Reading a nanobody interface with an SCP domain, swap by swap

The target is an SCP domain-containing protein from Plagiorchiida: MQFGLGCITLTLLLVSGLSKITEREKHSLLTLHNQAREKALLGKILGQPAALRMPMMVWDDRLAQKAEIWSNKCTVGHDSKSDRADPRWSWVGQNFAAGGSVELGFNLWFNEHSSYNISTLKCNGVCGHYTQIIWADSTSLGCGVTDCPRSTFLYGKSIVCNYGPG

The binder starts as this nanobody: QVKLQESGGGLVQPGGSLRLSCASSVPIINFYILGWYRQAPGKQRELVAGIFPNNIADYADSVKGRFTISRDDAKNTVFLQMNSLTTEDTAVYYCNANEDDGSSSTNYWGQGTQVTVSS

A model of the two together, with the target as the first chain:
């Protein structure tokens, strides 16, 4: 009786230790980005003028795979330009957040609009995450999310989104 | 050039309190994440407390309820209020600031301030 072959294949796929983005989180991040971009197009962001164009972004699995790799490091900050590079674009942008949910992380980025003056191109604080979200040339989004052990990362989730182009 | 300068350390008895300050040579609103780390002799540096721009803070389990991180953007200063100190809190405490431009980040460190909790 050769019964072990079918059972063993499932055990060979055991990935130790680290989570990856869920379908709910993927849907939420893409939707939140495109809702923010729609608000920008319609002039509905408080303190900001309407954008002339703001195409919807589509999910990109290669961007997401690289974002997942960085998210799994459970480290505050960004990977290098070369680590996230993609030959389709000269620049891949990235937003990083930490927090208990992807919605809280996205709100941290988006609320930077209150510090940004597009008429003068001045920022009173940190604005680079907001300006990446509403960057009209960005066509592609891919994110990674990791539930980090508190022994290595106090903030809970590491949330990384890559943008093509950035 | 970004410089961070800690102050407020010293010798204190168990159960006592200290307030650490970290003065920045540049506006702290330009930093994405501010934090306090500590390193006891023979141990790895560990994150004690961190704070995001919207005053969202988090703490190591060993200090929750005893320590409070705060920021004063007008004074370009980050604080760590440390209450109910124990000998296990003895360490060099470091201020850290993460500057994030949306595509890359830089971490700046202070030189540290000694906290000693002993009878």
């Amino acid at each position: 009786m050769q019964f072990g072959l079918g059972c063993i294949t499932l055990t060979l796929l055991l990935v130790s230790g680290l989570s990856k983005i869920t379908e709910r989180e993927k849907h939420s991040l893409l939707t939140l980005h495109n809702q923010a971009r729609e608000k920008a197009l319609l002039g509905k962001i408080l303190g900001q003028p309407a954008a002339l164009r703001m195409p919807m972004m589509v999910w990109d699995d290669r961007l997401a795979q690289k974002a997942e790799i960085w998210s799994n490091k459970c480290t505050v900050g960004h990977d290098s330009k070369s680590d996230r590079a993609d030959p389709r674009w000269s620049w891949v942008g990235q937003n990083f957040a930490a927090g208990g949910s992807v919605e809280l992380g996205f709100n941290l980025w988006f609320n930077e609009h209150s510090s940004y003056n597009i008429s003068t191109l001045k920022c009173n604080g940190v604005c680079g995450h907001y300006t990446q979200i509403i960057w009209a040339d960005s066509t592609s989004l891919g994110c990674g999310v990791t539930d980090c052990p508190r022994s290595t990362f106090l903030y809970g989730k590491s949330i990384v989104c890559n943008y093509g182009p950035g | 050039q970004v410089k961070l300068q800690e102050s407020g350390g010293g010798l204190v008895q168990p159960g006592g309190s200290l307030r650490l300050s970290c003065a920045s040579s540049v506006p702290i609103i330009n930093f994405y994440i501010l934090g306090w780390y500590r390193q006891a002799p023979g141990k790895q540096r560990e994150l004690v407390a961190g704070i995001f721009p919207n005053n969202i803070a988090d703490y190591a389990d060993s200090v929750k309820g005893r320590f409070t991180i705060s920021r004063d953007d007008a004074k370009n200063t980050v604080f760590l209020q440390m209450n109910s100190l124990t000998t296990e809190d003895t360490a060099v405490y470091y201020c850290n600031a993460n500057e994030d431009d949306g595509s890359s980040s830089t971490n700046y460190w202070g030189q540290g301030t000694q906290v000693t909790v002993s009878s």

The site on the target spans strand residues such as Gln94, Phe96 and Ala98, helix residues including Leu108, Trp109, Glu112 and His129, and loops bearing Val76, His78, Arg150, Leu154 and Tyr155. Numbering is sequential along each chain, not by an antibody scheme. All structures and binding effects here are computed predictions, not experimental findings. Each mutant is compared with the baseline, the best design so far.

Is Gly50→Asn, in the binder's CDR2, predicted to impair binding?

Result: Yes, predicted binding is impaired, so Gly50 stays. Glycine only grazes target Tyr155, whereas asparagine packs against it and forms a hydrogen bond. Elsewhere, though, binder Tyr32 stops packing on target Phe96, and the backbone of binder Tyr59 loses its hydrogen bond to target Arg150. Making room for a side chain may shift the binder, costing more than it gains.

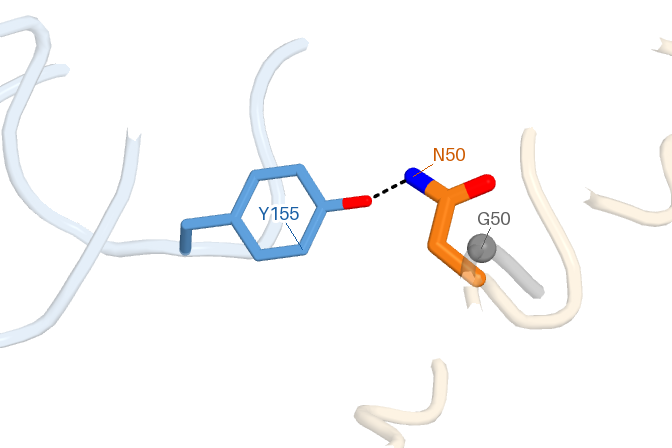
Gly50→Asn beside target Tyr155, with the old side chain gray, the new one orange and target residues blue. Here and below, any dashes link polar atoms that lie close in one sampled model; the discussion ignores those that don't recur across predictions.

Is the CDR3 mutant Ser103→Asn modelled as a tighter or a looser binder than the baseline?

Result: Neither; predicted affinity is about the same, and the swap is dropped. Both residues lie against target Trp91 and hydrogen-bond to Arg84 through their backbone. Asparagine adds a hydrogen bond to Trp91, and binder Ser105 meets target Gly77. A new hydrogen bond may do little more than replace one with water.

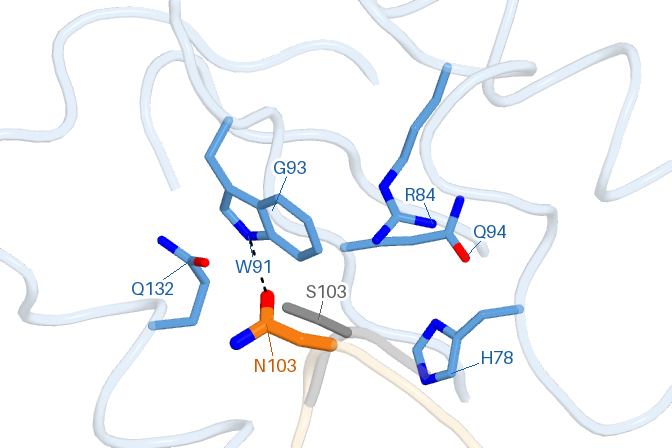
Ser103→Asn among target Arg84, Trp91 and Gln94.

What does Phe52→Ala, in CDR2, do to computed affinity?

Result: It leaves it essentially alone, and Phe52 is retained. The ring touches target Ala98, Leu108 and Tyr155. Alanine reaches only Tyr155, but its backbone now hydrogen-bonds to that residue, as does the backbone of binder Ile56, while binder Leu47 gains contact with target Phe153. These adjustments may make up for the missing ring.

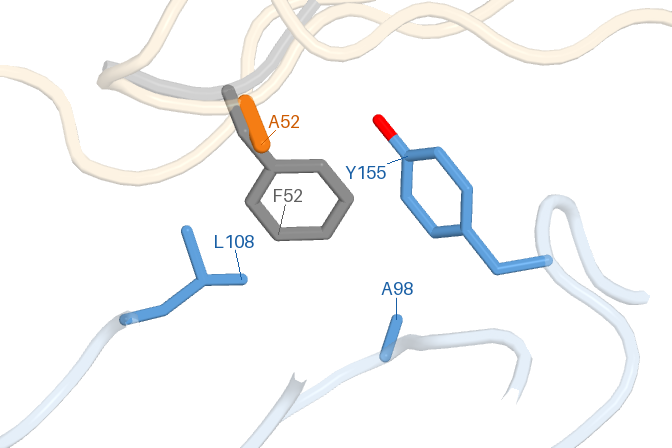
Phe52→Ala with target Ala98, Leu108 and Tyr155.

Would Ile33→Gly, in CDR1, be expected to raise or lower binding?

Result: Lower it, most likely by a lot, so Ile33 stays. Isoleucine rests against target Val76, a pairing of branched hydrocarbons that shields both from water. Glycine makes no lasting contact with the target, and its flexibility may also loosen the loop.

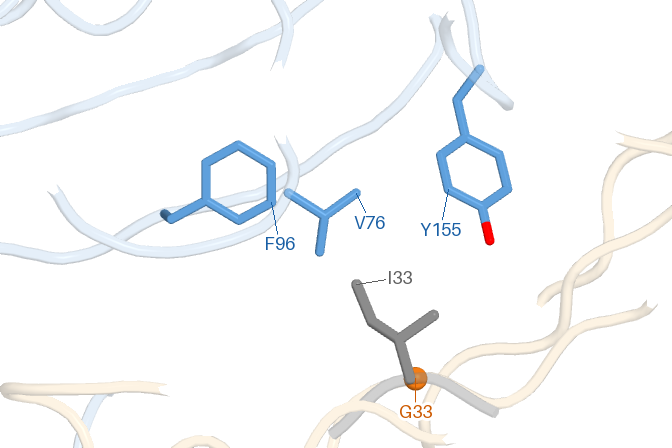
Ile33→Gly near target Val76, Phe96 and Tyr155.

Does Tyr32→Arg, in CDR1, help, hurt or make no difference in the model?

Result: It hurts badly and is discarded. Tyrosine packs against target Phe96 and His129 and hydrogen-bonds to Trp109 and the backbone of Phe96. With arginine, the model cannot place the binder reliably, so there are no new contacts to interpret. A flexible, charged chain is probably a poor substitute for a flat ring in these aromatic surroundings.

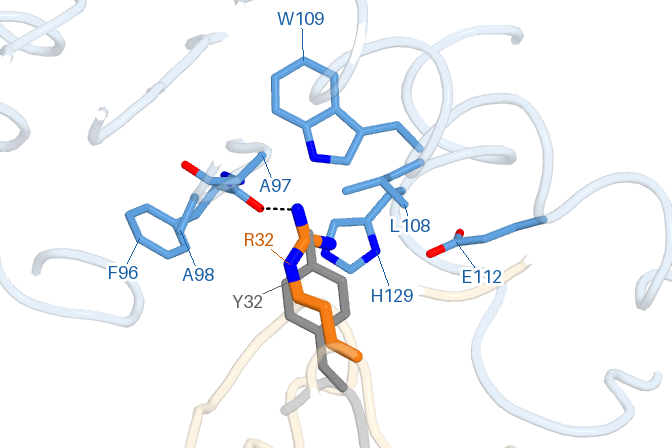
Tyr32→Arg with target Phe96, Trp109 and His129.

Is Pro53→His, in CDR2, predicted to impair binding?

Result: No, it improves predicted binding, and this mutant becomes the baseline. Proline hardly reaches target Leu108. Histidine packs against Leu108, Glu112 and Val126 and hydrogen-bonds to Glu112, while neighboring binder Asn54 also settles onto Leu108. A ring with polar nitrogens seems well suited to a patch that mixes hydrocarbon with an acid.

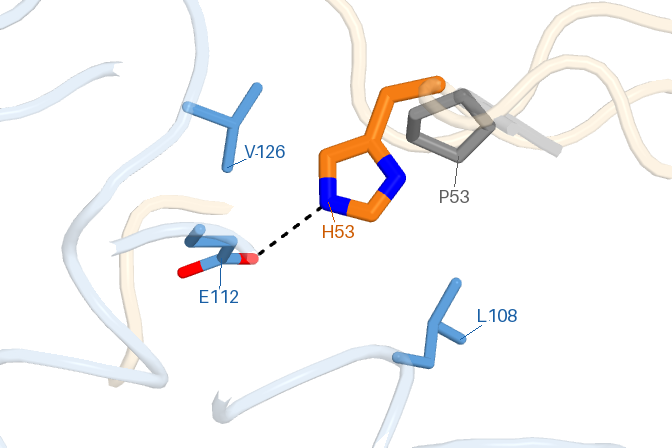
Pro53→His beside target Leu108, Glu112 and Val126.

Against this new baseline, is the CDR3 mutant Asp100→Tyr modelled as tighter or looser?

Result: Looser, so Asp100 stays. Aspartate both touches and hydrogen-bonds to target His78 and His129. Tyrosine keeps the packing but trades those bonds for one to the backbone of target Gln94. Some contacts appear elsewhere, but binder Tyr32 loses its hydrogen bond to target Trp109. The histidines may prefer a small, acidic partner.

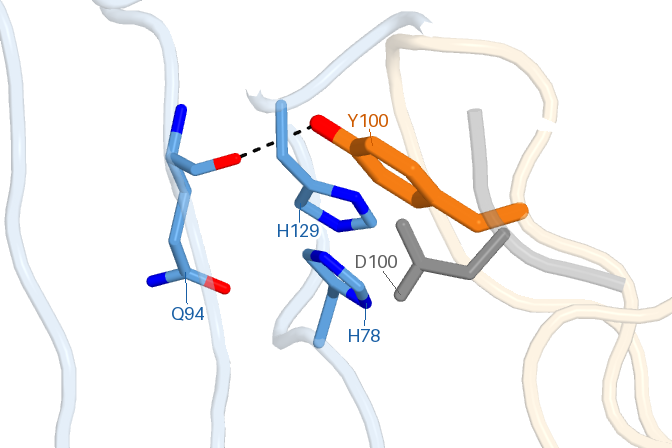
Asp100→Tyr with target His78, Gln94 and His129.

What does Tyr32→Glu, in CDR1, do to computed affinity?

Result: It reduces it sharply, and Tyr32 is retained. In this baseline the tyrosine also touches target Leu108, alongside its earlier partners. Glutamate, like arginine, leaves the binder without a dependable placement. Since either charge fares badly, loss of the tyrosine is the likelier cause.

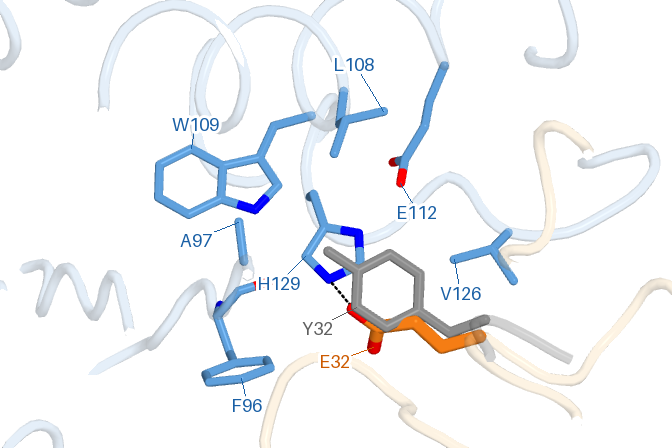
Tyr32→Glu with target Phe96, Leu108, Trp109 and His129.

Would Asp101→Arg, in CDR3, be expected to raise or lower binding?

Result: Raise it, most likely, and it joins His53 in the baseline. Old and new side chains alike only skim target Gly128, so direct contact does not explain the gain. However, binder Ser103 acquires a backbone-to-backbone hydrogen bond with target Gln94, which suggests the swap may act through the shape of the loop.

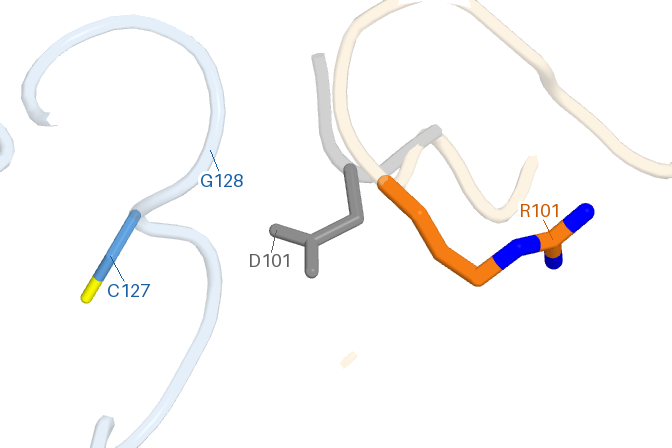
Asp101→Arg near target Cys127 and Gly128.

Does Asn30→Lys, in CDR1, help, hurt or make no difference in the model?

Result: It is roughly neutral and is not carried forward. Either residue merely brushes target Gly125 and Val126, so the added charge probably has little to act on. Farther away, target Tyr155 gains packing from binder Leu47 and loses a hydrogen bond to the backbone of binder Gly50.

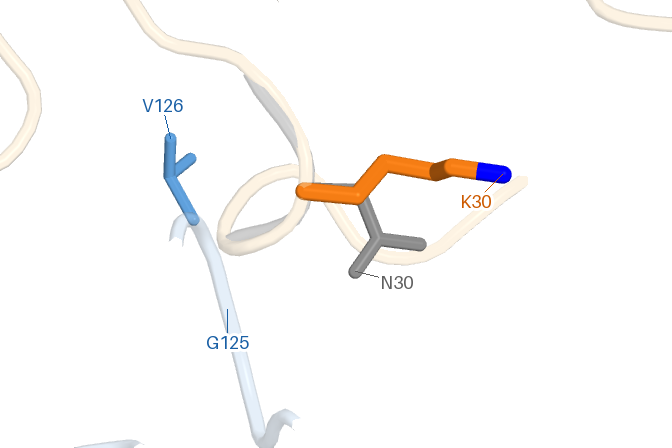
Asn30→Lys near target Gly125 and Val126.

Is Tyr32→Asn, in CDR1, predicted to impair binding?

Result: Yes, predicted binding is severely impaired, and Tyr32 stays. Asparagine only grazes target Val126 and His129, giving up the tyrosine's packing and hydrogen bonds. New contacts from CDR3 to target Val76 and His78 do not compensate. Even an uncharged polar group falls short, apparently lacking the ring's breadth and reach.

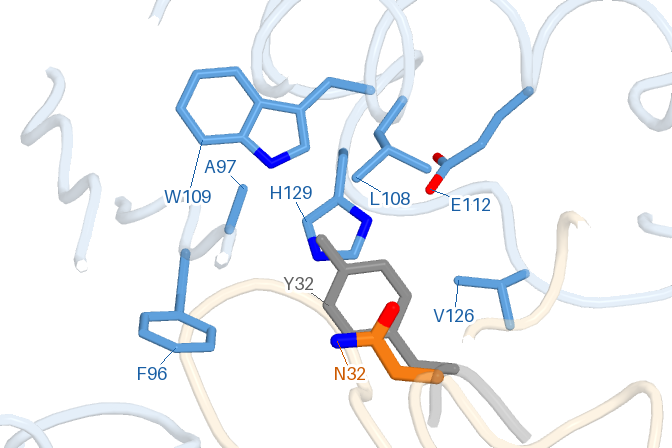
Tyr32→Asn with target Phe96, Trp109, Val126 and His129.

Is the CDR2 mutant Asp58→Tyr modelled as tighter or looser than the baseline?

Result: Tighter, and it becomes the baseline, keeping His53 and Arg101. Aspartate forms a salt bridge with target Arg150 and touches Leu154 and Tyr155. Tyrosine gives up the bridge, keeps those neighbors and extends to target Gly99. Nearby, binder Leu47 gains target Tyr155, while binder Gly50 and Phe52 lose contacts with Tyr155 and Ala98 respectively. Covering this largely nonpolar surface seems worth more than the charge pair.

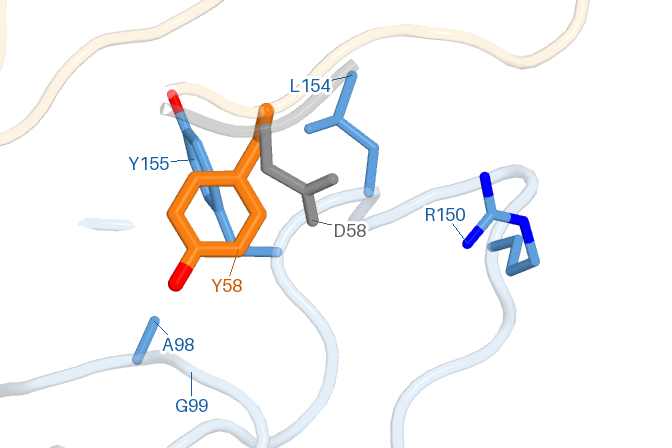
Asp58→Tyr with target Gly99, Arg150, Leu154 and Tyr155.

What does Ser104→Arg, in CDR3, do to computed affinity?

Result: It leaves it about where it was, so Ser104 remains. Serine scarcely meets target His78, while arginine lies against target Trp91. Arginine often pairs well with aromatic rings, but here the cost of restraining a long chain may cancel the benefit.

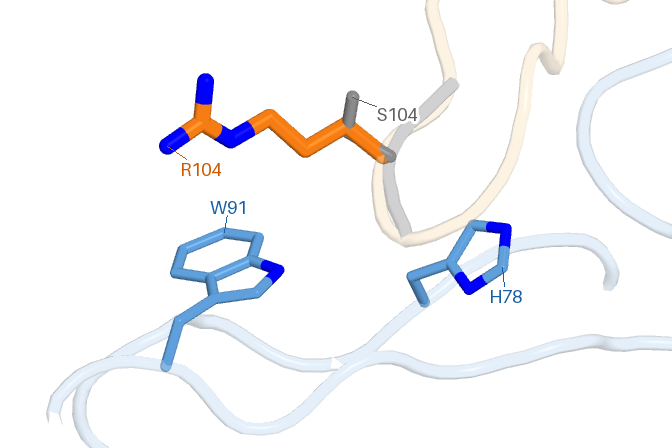
Ser104→Arg near target His78 and Trp91.

Would Asp100→His, in CDR3, be expected to raise or lower binding?

Result: Lower it, most likely, so Asp100 is kept. Histidine preserves the hydrogen bonds to target His78 and His129, though its packing moves from His78 to Gly128. Binder Ser103 now lies against target Gly93 and Gln94 but loses its backbone-to-backbone bond with the latter. Hydrogen bonding alone seems insufficient: tyrosine and histidine both lack aspartate's charge and small size, and either property could matter.

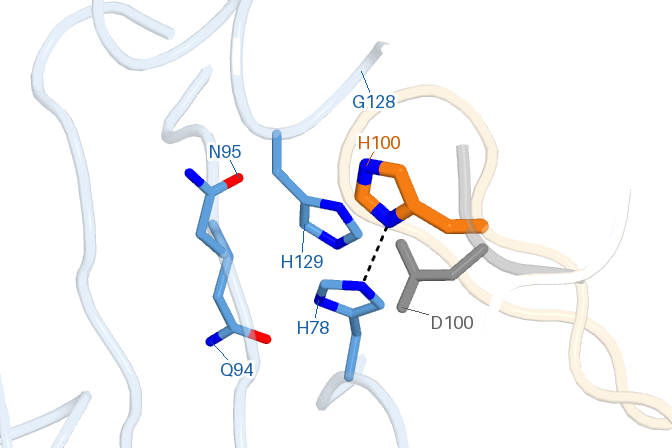
Asp100→His with target His78, Gln94, Gly128 and His129.

Does Phe52→Tyr, in CDR2, help, hurt or make no difference in the model?

Result: It hurts and is dropped. The ring still packs against target Leu108 and Tyr155, and the added hydroxyl allows a hydrogen bond to the backbone of target Ala98. The contacts do not explain the decline. Since alanine was tolerated on an earlier baseline, this spot may accept a smaller group more readily than a longer, more polar one.

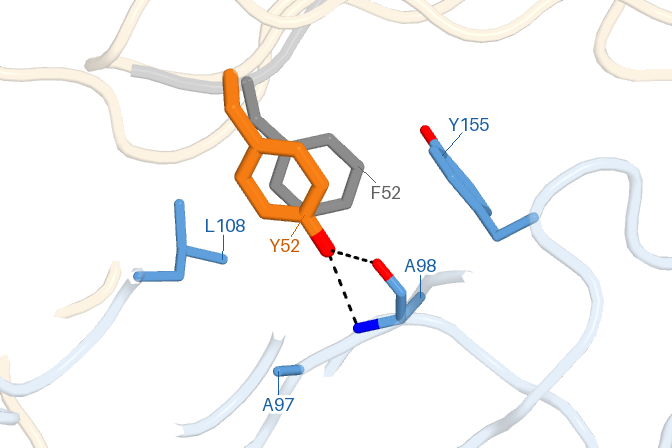
Phe52→Tyr with target Ala98, Leu108 and Tyr155.

The best design overall carries Pro53→His, Asp101→Arg and Asp58→Tyr. It is predicted to bind far better than the start, with a confidently modelled interface.

Its sequence is: QVKLQESGGGLVQPGGSLRLSCASSVPIINFYILGWYRQAPGKQRELVAGIFHNNIAYYADSVKGRFTISRDDAKNTVFLQMNSLTTEDTAVYYCNANEDRGSSSTNYWGQGTQVTVSS

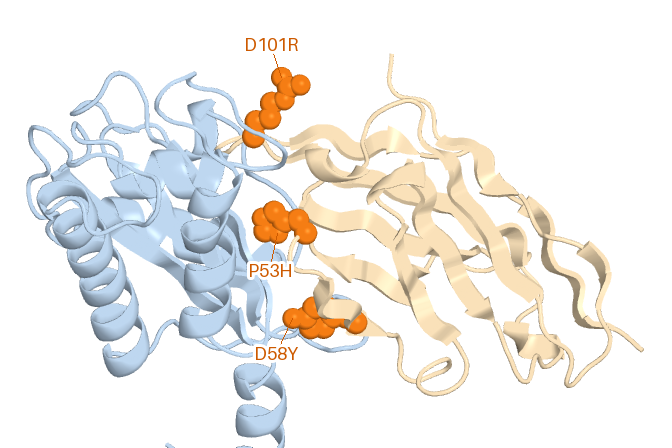
The whole final complex, with the target pale blue, the binder pale orange and side chains that differ from the start as orange spheres.

For this target, the predictions favor a binder anchored by CDR1: tyrosine at 32 against target Phe96, Trp109 and His129, and a hydrophobic side chain such as isoleucine at 33 against target Val76. They also favor a small acid at binder position 100 beside target His78 and His129, histidine at 53 by target Leu108 and Glu112, and tyrosine at 58 over target Leu154 and Tyr155. Arginine at 101 appears to help indirectly, while the swaps tried at 30, 103 and 104 change little.

The predictions argue against charged or short polar residues at binder position 32, glycine at 33, asparagine at 50, tyrosine at 52 and bulky rings at 100. Several of these add a hydrogen bond and still fare worse, so weigh each new contact against what the rest of the interface gives up.